Nanobody against a bacterial RelA/SpoT domain-containing protein: what each residue does at the interface

The surface this nanobody covers is mixed. Greasy residues (isoleucine, proline, phenylalanine) sit beside acidic side chains and exposed backbone that can hydrogen-bond. A good binder therefore has to offer both packing and well-placed polar groups. The target is a RelA/SpoT domain-containing protein from Bacteria, possibly one domain of a longer chain. Structures and binding effects alike are computed by a model, not measured.

Target sequence: MMSLREQYEDRYANNLVPAANALEAVINNYLKPFVRVDRVSARAKSVDRFIKKSNKLEGKKKKYTDPLNQIQDQIGARIITYYLSDVKRIEEKILPYFQPIEEKAVVPESNWEFGYFGKHFIMALPNEIIYSASDRDNLPEFFELQIKTLFQHAWAEAEHDLAYKPELGELDGGEMRKLAFTAAQAWGADEIFNELFLKKAAEGEK
Starting nanobody: QVQLQESGGGLVQAGGSLRLSCAASGSSISDDRVGWYRQAPGKQREFVAISRRKYERYAGSVKGRFTISRDNAKNTVYLQMNSLEPEDTAVYYCNVWLKNKQYWGQGTQVTVSA

Modelled complex:
């Protein structure tokens, strides 16, 4: 009997990675005519991250009783845009192809905090990807889509890399304040660049 | 050509129930992803329920009150709506995914009065 890890390792190599590559190509093709899209990427969730997530608790109980069928971000895609207004614009362009079943604006817990900002969706995995897979029953029904700016992406990637170095220990209060400040700088850059872009766009229409 | 026809909408008092139906023609939907979405005036269309084979997923706002089902012999999808609230007022749309195309019905109005 295969363990959860062994089952996911098999799914990862044989199904998730090929599906993620196909998804990336599909999204790139849909977005090809649109400007100010920096890049599209799609990835399968690593085995270690899947196992870690499968062990999460919700209160006193395991959050996932059937992780292979319940964890919705086994495949994740990212669309990186230039400006804040481009996030909404690109969202509107992809809705006909990837109708979301869940969406959220991810923001810090309170209005006076800074941290990760982003737009996340849970989307049905496209049928063309499912039907072209060698084992359709060994693919998840959904994938996670993130649409974010260059600055949101840069901050998230740097913060994630720091969190992935447990041997360096936990950040103390002063270090967490510095991290929050970098988030505020990214937020400020987004606000200012978007404002300046929109001003120039309006003037160019004259 | 695939066509979807919704029925079963109407006016109901809060706490009441309705059953929406979506009859498909032009193709079998037995193995395909089917769903229900709704749109209230001035708002974006939002997810309600989705089903494919054994899998079902519901929006948090309707979980425990709504049930999606299908009858493959009749090529029909259902949405059983119980314990209706005024916030459930919307046009409800049936949706089917076939290959790279999504097919939508015309919608059926559901109005829940206080």
């Amino acid at each position: 009997m295969m363990s959860l890890r062994e089952q996911y390792e098999d799914r990862y190599a044989n199904n998730l990675v090929p599906a993620a590559n196909a998804l990336e190509a599909v999204i790139n093709n849909y977005l090809k005519p649109f400007v100010r899209v920096d890049r599209v990427s799609a990835r399968a969730k690593s085995v270690d991250r899947f196992i870690k997530k499968s062990n999460k608790l919700e209160g006193k109980k395991k959050k996932y009783t059937d992780p292979l069928n319940q964890i919705q971000d086994q495949i994740g895609a990212r669309i990186i845009t230039y400006y804040l207004s481009d996030v909404k614009r690109i969202e509107e362009k992809i809705l006909p192809y990837f109708q979301p079943i869940e969406e959220k604006a991810v923001v810090p817990e309170s209005n006076w905090e800074f941290g990760y900002f982003g737009k996340h969706f849970i989307m049905a995995l496209p049928n063309e990807i499912i039907y072209s897979a060698s084992d359709r029953d060994n693919l998840p029904e959904f994938f996670e889509l993130q649409i974010k700016t260059l600055f949101q992406h840069a901050w998230a990637e740097a913060e994630h890399d720091l969190a992935y170095k447990p041997e360096l220990g936990e950040l103390d209060g002063g270090e967490m304040r510095k991290l929050a400040f970098t988030a505020a700088q990214a937020w400020g850059a987004d606000e200012i660049f978007n404002e300046l872009f929109l001003k120039k766009a309006a003037e160019g229409e004259k | 050509q695939v066509q979807l026809q919704e029925s079963g909408g109407g006016l109901v008092q809060a706490g009441g129930s309705l059953r929406l139906s979506c009859a498909a023609s032009g193709s079998s939907i037995s193995d395909d992803r089917v769903g229900w979405y709704r749109q209230a005036p001035g708002k974006q269309r939002e997810f309600v329920a989705i089903s494919r084979r054994k899998y079902e997923r519901y929006a948090g706002s309707v979980k425990g009150r709504f049930t999606i089902s299908r009858d493959n012999a009749k090529n029909t999808v259902y949405l059983q709506m119980n314990s209706l609230e005024p916030e459930d007022t919307a046009v409800y749309y049936c949706n089917v995914w076939l290959k790279n195309k999504q097919y939508w019905g015309q919608g059926t109005q559901v109005t829940v009065s206080a």

Numbering is sequential along each chain, not an antibody scheme. In the starting model, CDR1 residue R33 forms a salt bridge with target E141 and hydrogen-bonds to the backbone of L125 and E141. In CDR2, R52 pairs with E141, R53 with D137 and R57 with E102, while I50 packs against I101 and F142. In CDR3, W97 packs on Q99 and N100 reaches E128. Each mutant below is built on the parent, meaning the best design so far.

1. This mutant carries D32->Y in CDR1 and Q102->Y in CDR3. It ranks worse than the parent, which stays in place. In the parent, D32 hydrogen-bonds to target Y131, and the Q102 side chain hydrogen-bonds to the backbone of P96. The model gives no reliable placement for the mutant, so its new contacts can't be read. One possible reason is that two bulky aromatic rings fit poorly where smaller polar side chains sat, but the mutations aren't separated.

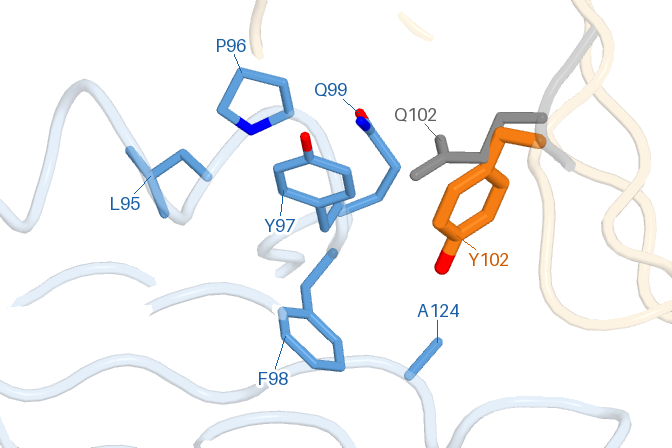
Close-up of Q102->Y near target residues P96, Y97 and Q99, with the old side chain in gray, the new one in orange and the target in blue. Here and below, any dashes link polar atoms that lie close in one sampled model; the text counts only contacts that most of the models share.

2. The next mutant pairs D32->S with Q102->G. It too is predicted to weaken binding, and the parent is kept. The same two hydrogen bonds are at stake, to Y131 and to the backbone of P96. Glycine has no side chain with which to make the second one, which probably hurts. Serine is still polar but shorter and uncharged. The pose is again too uncertain to show what replaces the old contacts, or which mutation matters more.

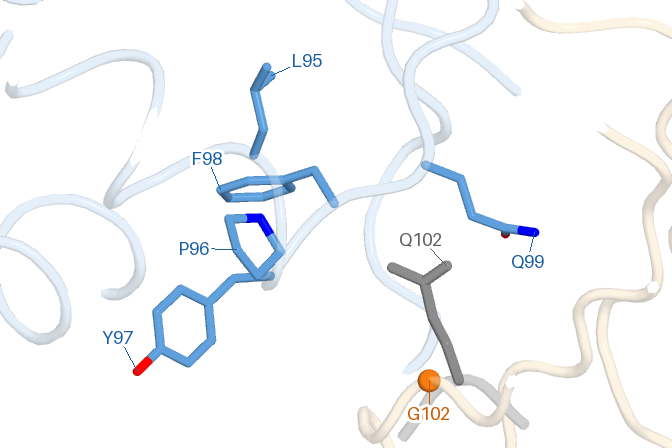
Close-up of Q102->G near target residues P96, Y97 and F98.

3. Here D32->P and R33->N change neighboring CDR1 positions. The mutant scores below the parent and is dropped. R33 is a busy residue: it packs on A124, pairs with E141 and hydrogen-bonds to the backbone of L125 and E141. Asparagine is shorter and has no positive charge, so it can't replace that salt bridge. Proline at 32 may also disturb the loop. The model doesn't place this mutant dependably, so the blame can't be divided.

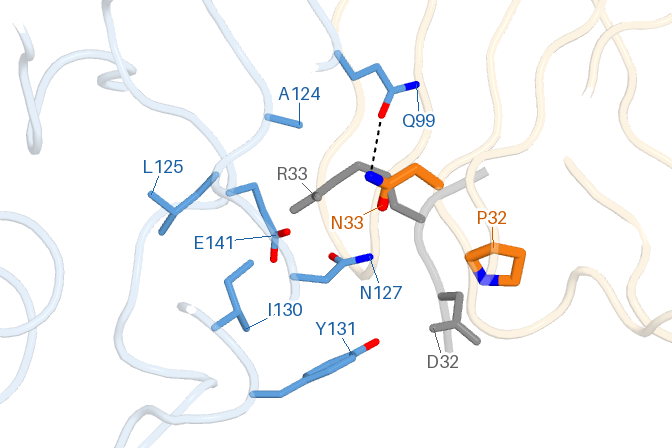
Close-up of R33->N and D32->P near target residues A124, L125, Y131 and E141.

4. This mutant combines R57->D in CDR2 with L98->K in CDR3. It ranks far worse, and the parent stands. R57 hydrogen-bonds to Q72, packs on I101 and forms a salt bridge with E102. Aspartate reverses the charge, so attraction to E102 would likely become repulsion. L98 has no lasting contact with the target, so the contacts say nothing about what lysine does there, and the pose is unreliable.

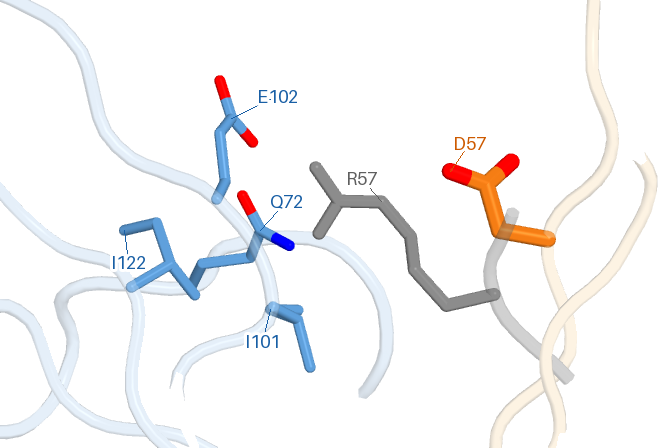
Close-up of R57->D near target residues Q72, I101 and E102.

5. L98->R is made alone. It is predicted to be harmful, so L98 stays. The contacts don't explain this, because L98 makes no steady contact with the target in the parent and the mutant has no trustworthy pose. What the result does show is that a residue can matter without visibly touching the target. Swapping a greasy side chain for a charged one could upset the CDR3 loop itself, but that is a guess.

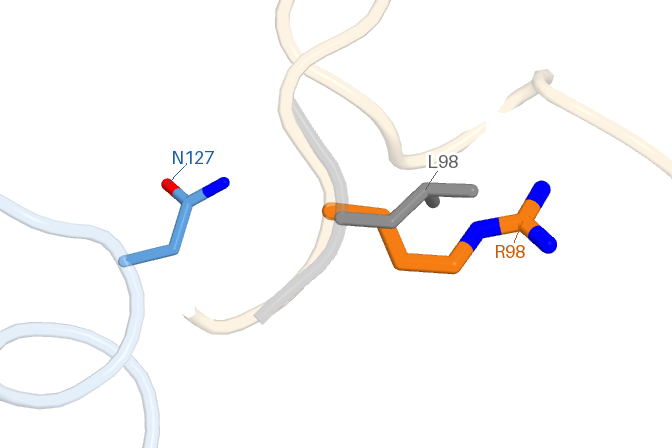
Close-up of L98->R near target residue N127.

6. Now R57->M is paired with L98->F. The mutant ranks worse than the parent and isn't carried forward. Methionine could still pack near I101, but it has no charge for E102 and can't replace the arginine's hydrogen bond to Q72. That loss is a plausible cause. Phenylalanine keeps position 98 greasy but makes it larger, and its share is unknown, since the model again fails to settle on a pose.

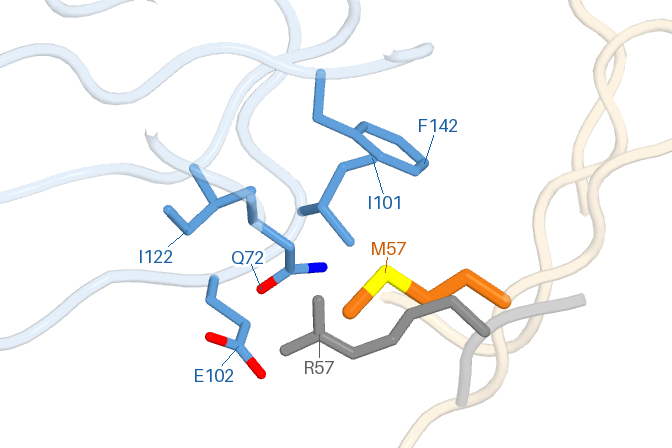
Close-up of R57->M near target residues Q72, I101, E102 and F142.

7. D31->V in CDR1 comes with Q102->E in CDR3. This mutant, too, scores below the parent, which remains unchanged. D31 only grazes Y131 and R136, whereas Q102 holds the backbone of P96 through its side chain. Glutamate is close to glutamine in size but negatively charged, which may suit this acid-rich surface poorly. With no firm pose and two mutations, that stays tentative.

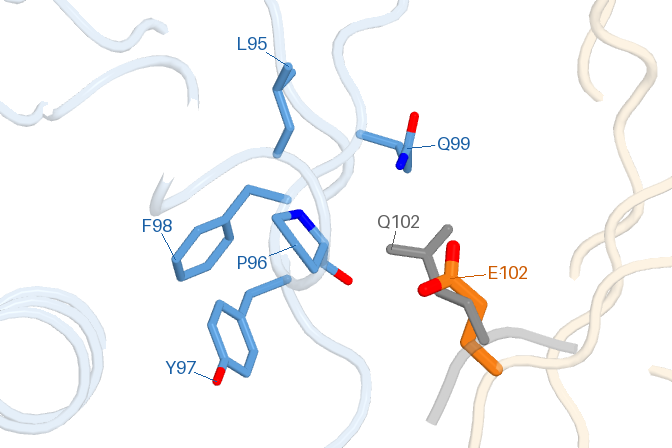
Close-up of Q102->E, laid onto the earlier design's pose, near target residues P96, Y97 and F98.

8. This mutant carries R53->K in CDR2 and W97->Q in CDR3. It ranks far better and becomes the new parent, with both mutations kept. W97 packs on Q99, and its backbone hydrogen-bonds to N127. Q97 keeps that backbone bond, packs on P126, and adds side-chain hydrogen bonds to the backbone of Y97 and N127. K53, by contrast, loses the salt bridge R53 had with D137. Elsewhere, Y37 now packs on P100 and I50 on Q99, while N100 and Q102 lose their hydrogen bonds to E128 and the P96 backbone. The contacts suggest that a polar side chain suits the exposed backbone here better than a large ring, though the two mutations were never tested apart.

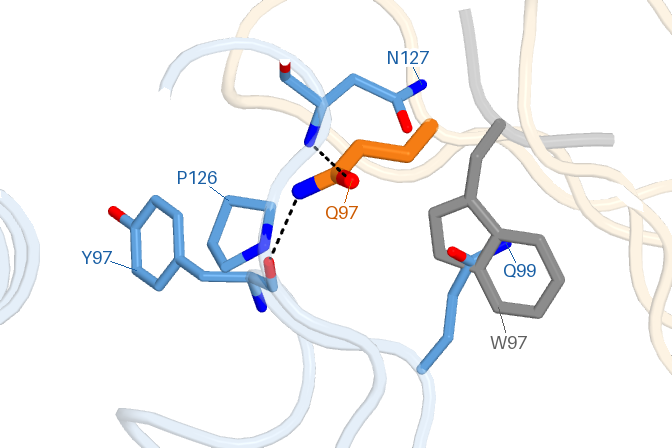
Close-up of W97->Q near target residues Y97, Q99, P126 and N127.

9. Y55->A, in CDR2, is a single mutation. It makes little difference to the predicted ranking, and Y55 is retained. The tyrosine packs on E141 and F142; alanine still touches E141 but not F142. R57 also loses its packing on I101 and its salt bridge with E102. Since so little changes in the score, the tyrosine ring seems to contribute little here.

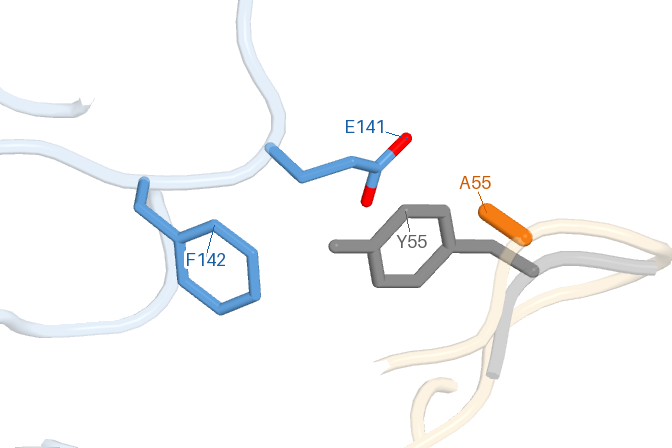
Close-up of Y55->A near target residues E141 and F142.

10. R33->I is also tested alone. It ranks far worse, and the parent keeps its arginine. Isoleucine still packs on Q99 and A124 and now touches N127, but the salt bridge with E141 and the side-chain hydrogen bond to the L125 backbone are gone, as is residue 33's own backbone bond to Q99. R52 picks up hydrogen bonds to N127 and the L125 backbone, evidently not enough to compensate. The likely reason is that a greasy side chain cannot answer the charge on E141.

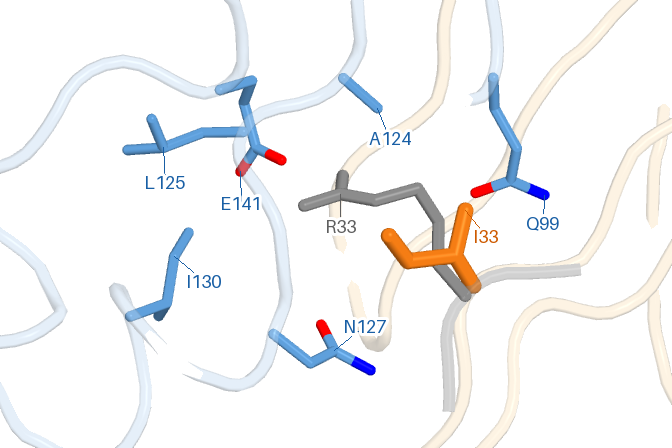
Close-up of R33->I near target residues Q99, A124, L125 and E141.

11. Position 55 is changed again, this time Y55->K. The mutant is predicted to strengthen binding, and K55 joins the parent. Lysine gives up the tyrosine's packing on F142 but still packs on E141 and forms a salt bridge with it. Alanine at this position is neutral, so the gain probably comes from the new positive charge rather than from removing the ring.

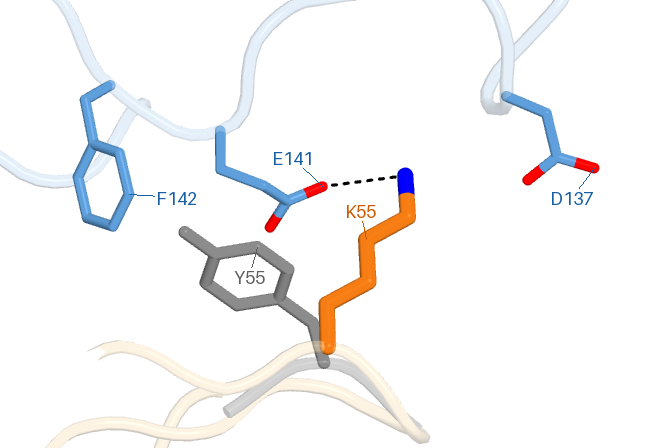
Close-up of Y55->K near target residues D137, E141 and F142.

12. This mutant has D32->L and Q102->L. It scores above the parent, and both leucines are carried forward. In the parent, D32 hydrogen-bonds to N127, while Q102 packs on Y97 and F98 and hydrogen-bonds to the Y97 backbone. L32 has only slight contact with N127; L102 packs on P96 and Q99 instead. Q97 now hydrogen-bonds to E128, as do the backbones of K99 and N100, though R57 loses its salt bridge with E102. A greasy side chain plausibly suits the packing at 102, but the pair can't be split.

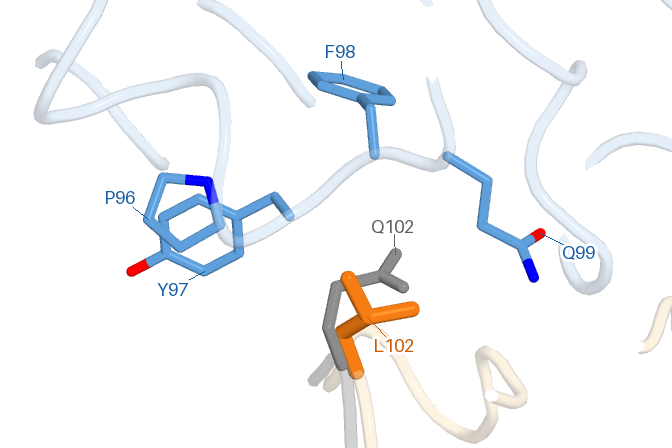
Close-up of Q102->L near target residues P96, Y97, F98 and Q99.

13. R33->L and R52->H are made together. The mutant is predicted to weaken binding, so both arginines stay. R33 and R52 each form a salt bridge with E141 in the parent. L33 keeps its backbone bond to Q99 and packs on I130; H52 keeps only a hydrogen bond and packing with E141. K55 loses its own salt bridge to the same glutamate. Losing so much positive charge around E141 is the likeliest problem, in line with R33->I.

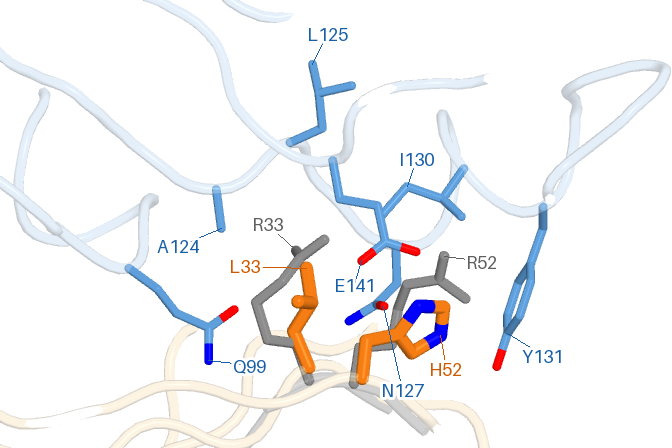
Close-up of R33->L and R52->H near target residues Q99, I130, Y131 and E141.

14. This mutant pairs R57->Q with L98->F. It ranks level with the parent, which is left as it is. R57 hydrogen-bonds to Q72 and packs on F142; Q57 loses that bond but packs on I101 as well as F142. F98, like L98, makes only slight contact with E128. The added packing may offset the lost hydrogen bond.

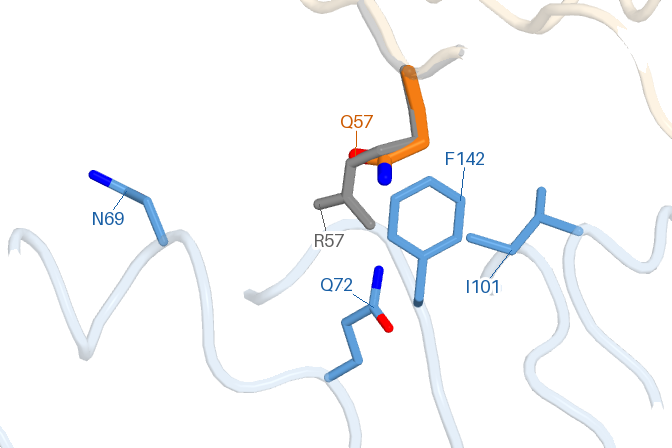
Close-up of R57->Q near target residues Q72, I101 and F142.

15. L102->I is a single mutation in CDR3. It is predicted to be harmless but no improvement, and L102 stays. Leucine packs on P96 and Q99, isoleucine on Y97 and F98. The two side chains are similar in size and greasiness, which probably explains why either is accepted.

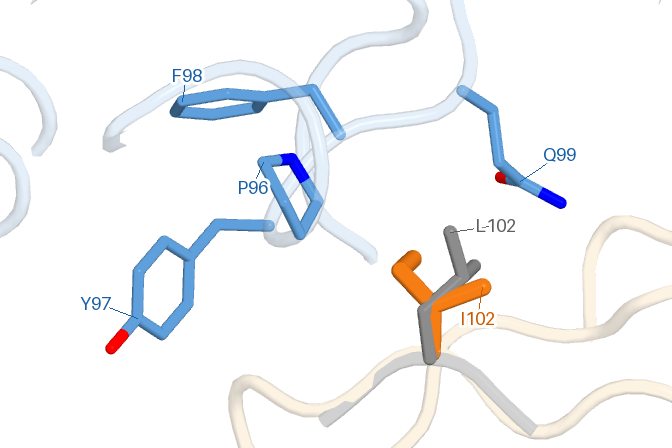
Close-up of L102->I near target residues P96, Y97, F98 and Q99.

16. R57->F is now combined with L102->I. There is no real change in predicted binding, and neither mutation is adopted. F57 loses the hydrogen bond to Q72 but still packs on F142, as an aromatic ring can. I102 packs on Y97, F98 and Q99. The arginine's bond to Q72 appears to be worth little in this parent.

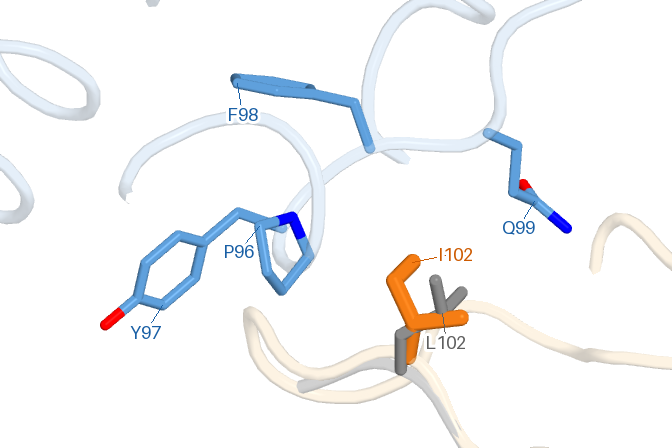
Close-up of L102->I, from the mutant that also carries R57->F, near target residues P96, Y97, F98 and Q99.

17. The last mutant joins R57->H with K99->P in CDR3. It scores about the same as the parent, which is retained. H57 packs on I101 and F142 without the bond to Q72. P99 packs on E128 but loses the backbone hydrogen bond K99 made there, and N100 loses its bonds to Y30 and E128. Q97 gains packing on Q99. These gains and losses seem to balance.

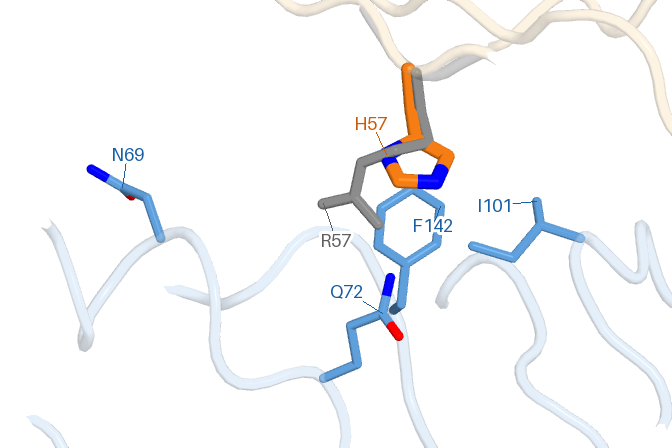
Close-up of R57->H near target residues Q72, I101 and F142.

The best design is therefore the parent from mutant 12, carrying D32->L, R53->K, Y55->K, W97->Q and Q102->L. It ranks far better than the starting nanobody, with a confident predicted interface.

Final nanobody: QVQLQESGGGLVQAGGSLRLSCAASGSSISDLRVGWYRQAPGKQREFVAISRKKKERYAGSVKGRFTISRDNAKNTVYLQMNSLEPEDTAVYYCNVQLKNKLYWGQGTQVTVSA

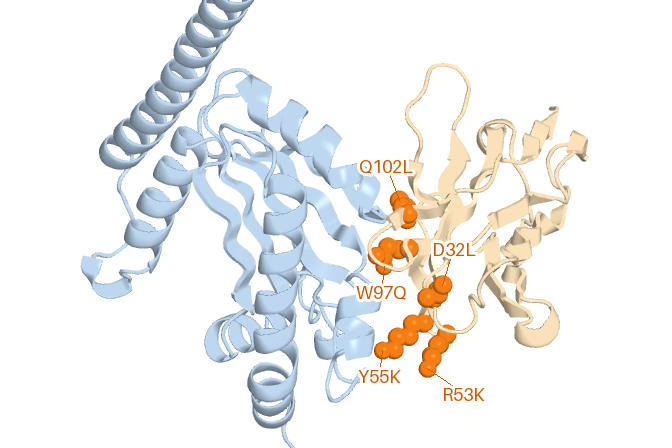
The whole final complex, with the target in pale blue, the binder in pale orange and the side chains that differ from the start as orange spheres.

What does this target want from a binder? The predictions favor positive charge around E141 above all. R33 is the clearest case: asparagine, isoleucine and leucine all rank worse there, and isoleucine does so alone. K55 adds to that charge, and R52 probably does too, though it was changed only alongside R33.

At 97, a polar side chain that can reach the backbone around N127 looks better than tryptophan, with the caveat that R53->K came with it. At 102, leucine or isoleucine is favored; tyrosine, glycine and glutamate all appear in mutants that rank worse, but always with a second mutation. Leucine at 32 is supported only together with L102.

Position 57 depends on context. Aspartate and methionine appear in losing mutants early on, yet glutamine, phenylalanine and histidine are tolerated later, when the arginine no longer pairs with E102. A negative charge there still looks like a poor bet. At 98, avoid a positive charge: arginine alone is predicted to be harmful, even though the contacts don't show why. Finally, keep the greasy base of the interface, where Y37 packs on P100, F47 on I101, and I50 on Q99, I101 and F142. Those binder residues were never varied, so their importance is inferred from contacts alone.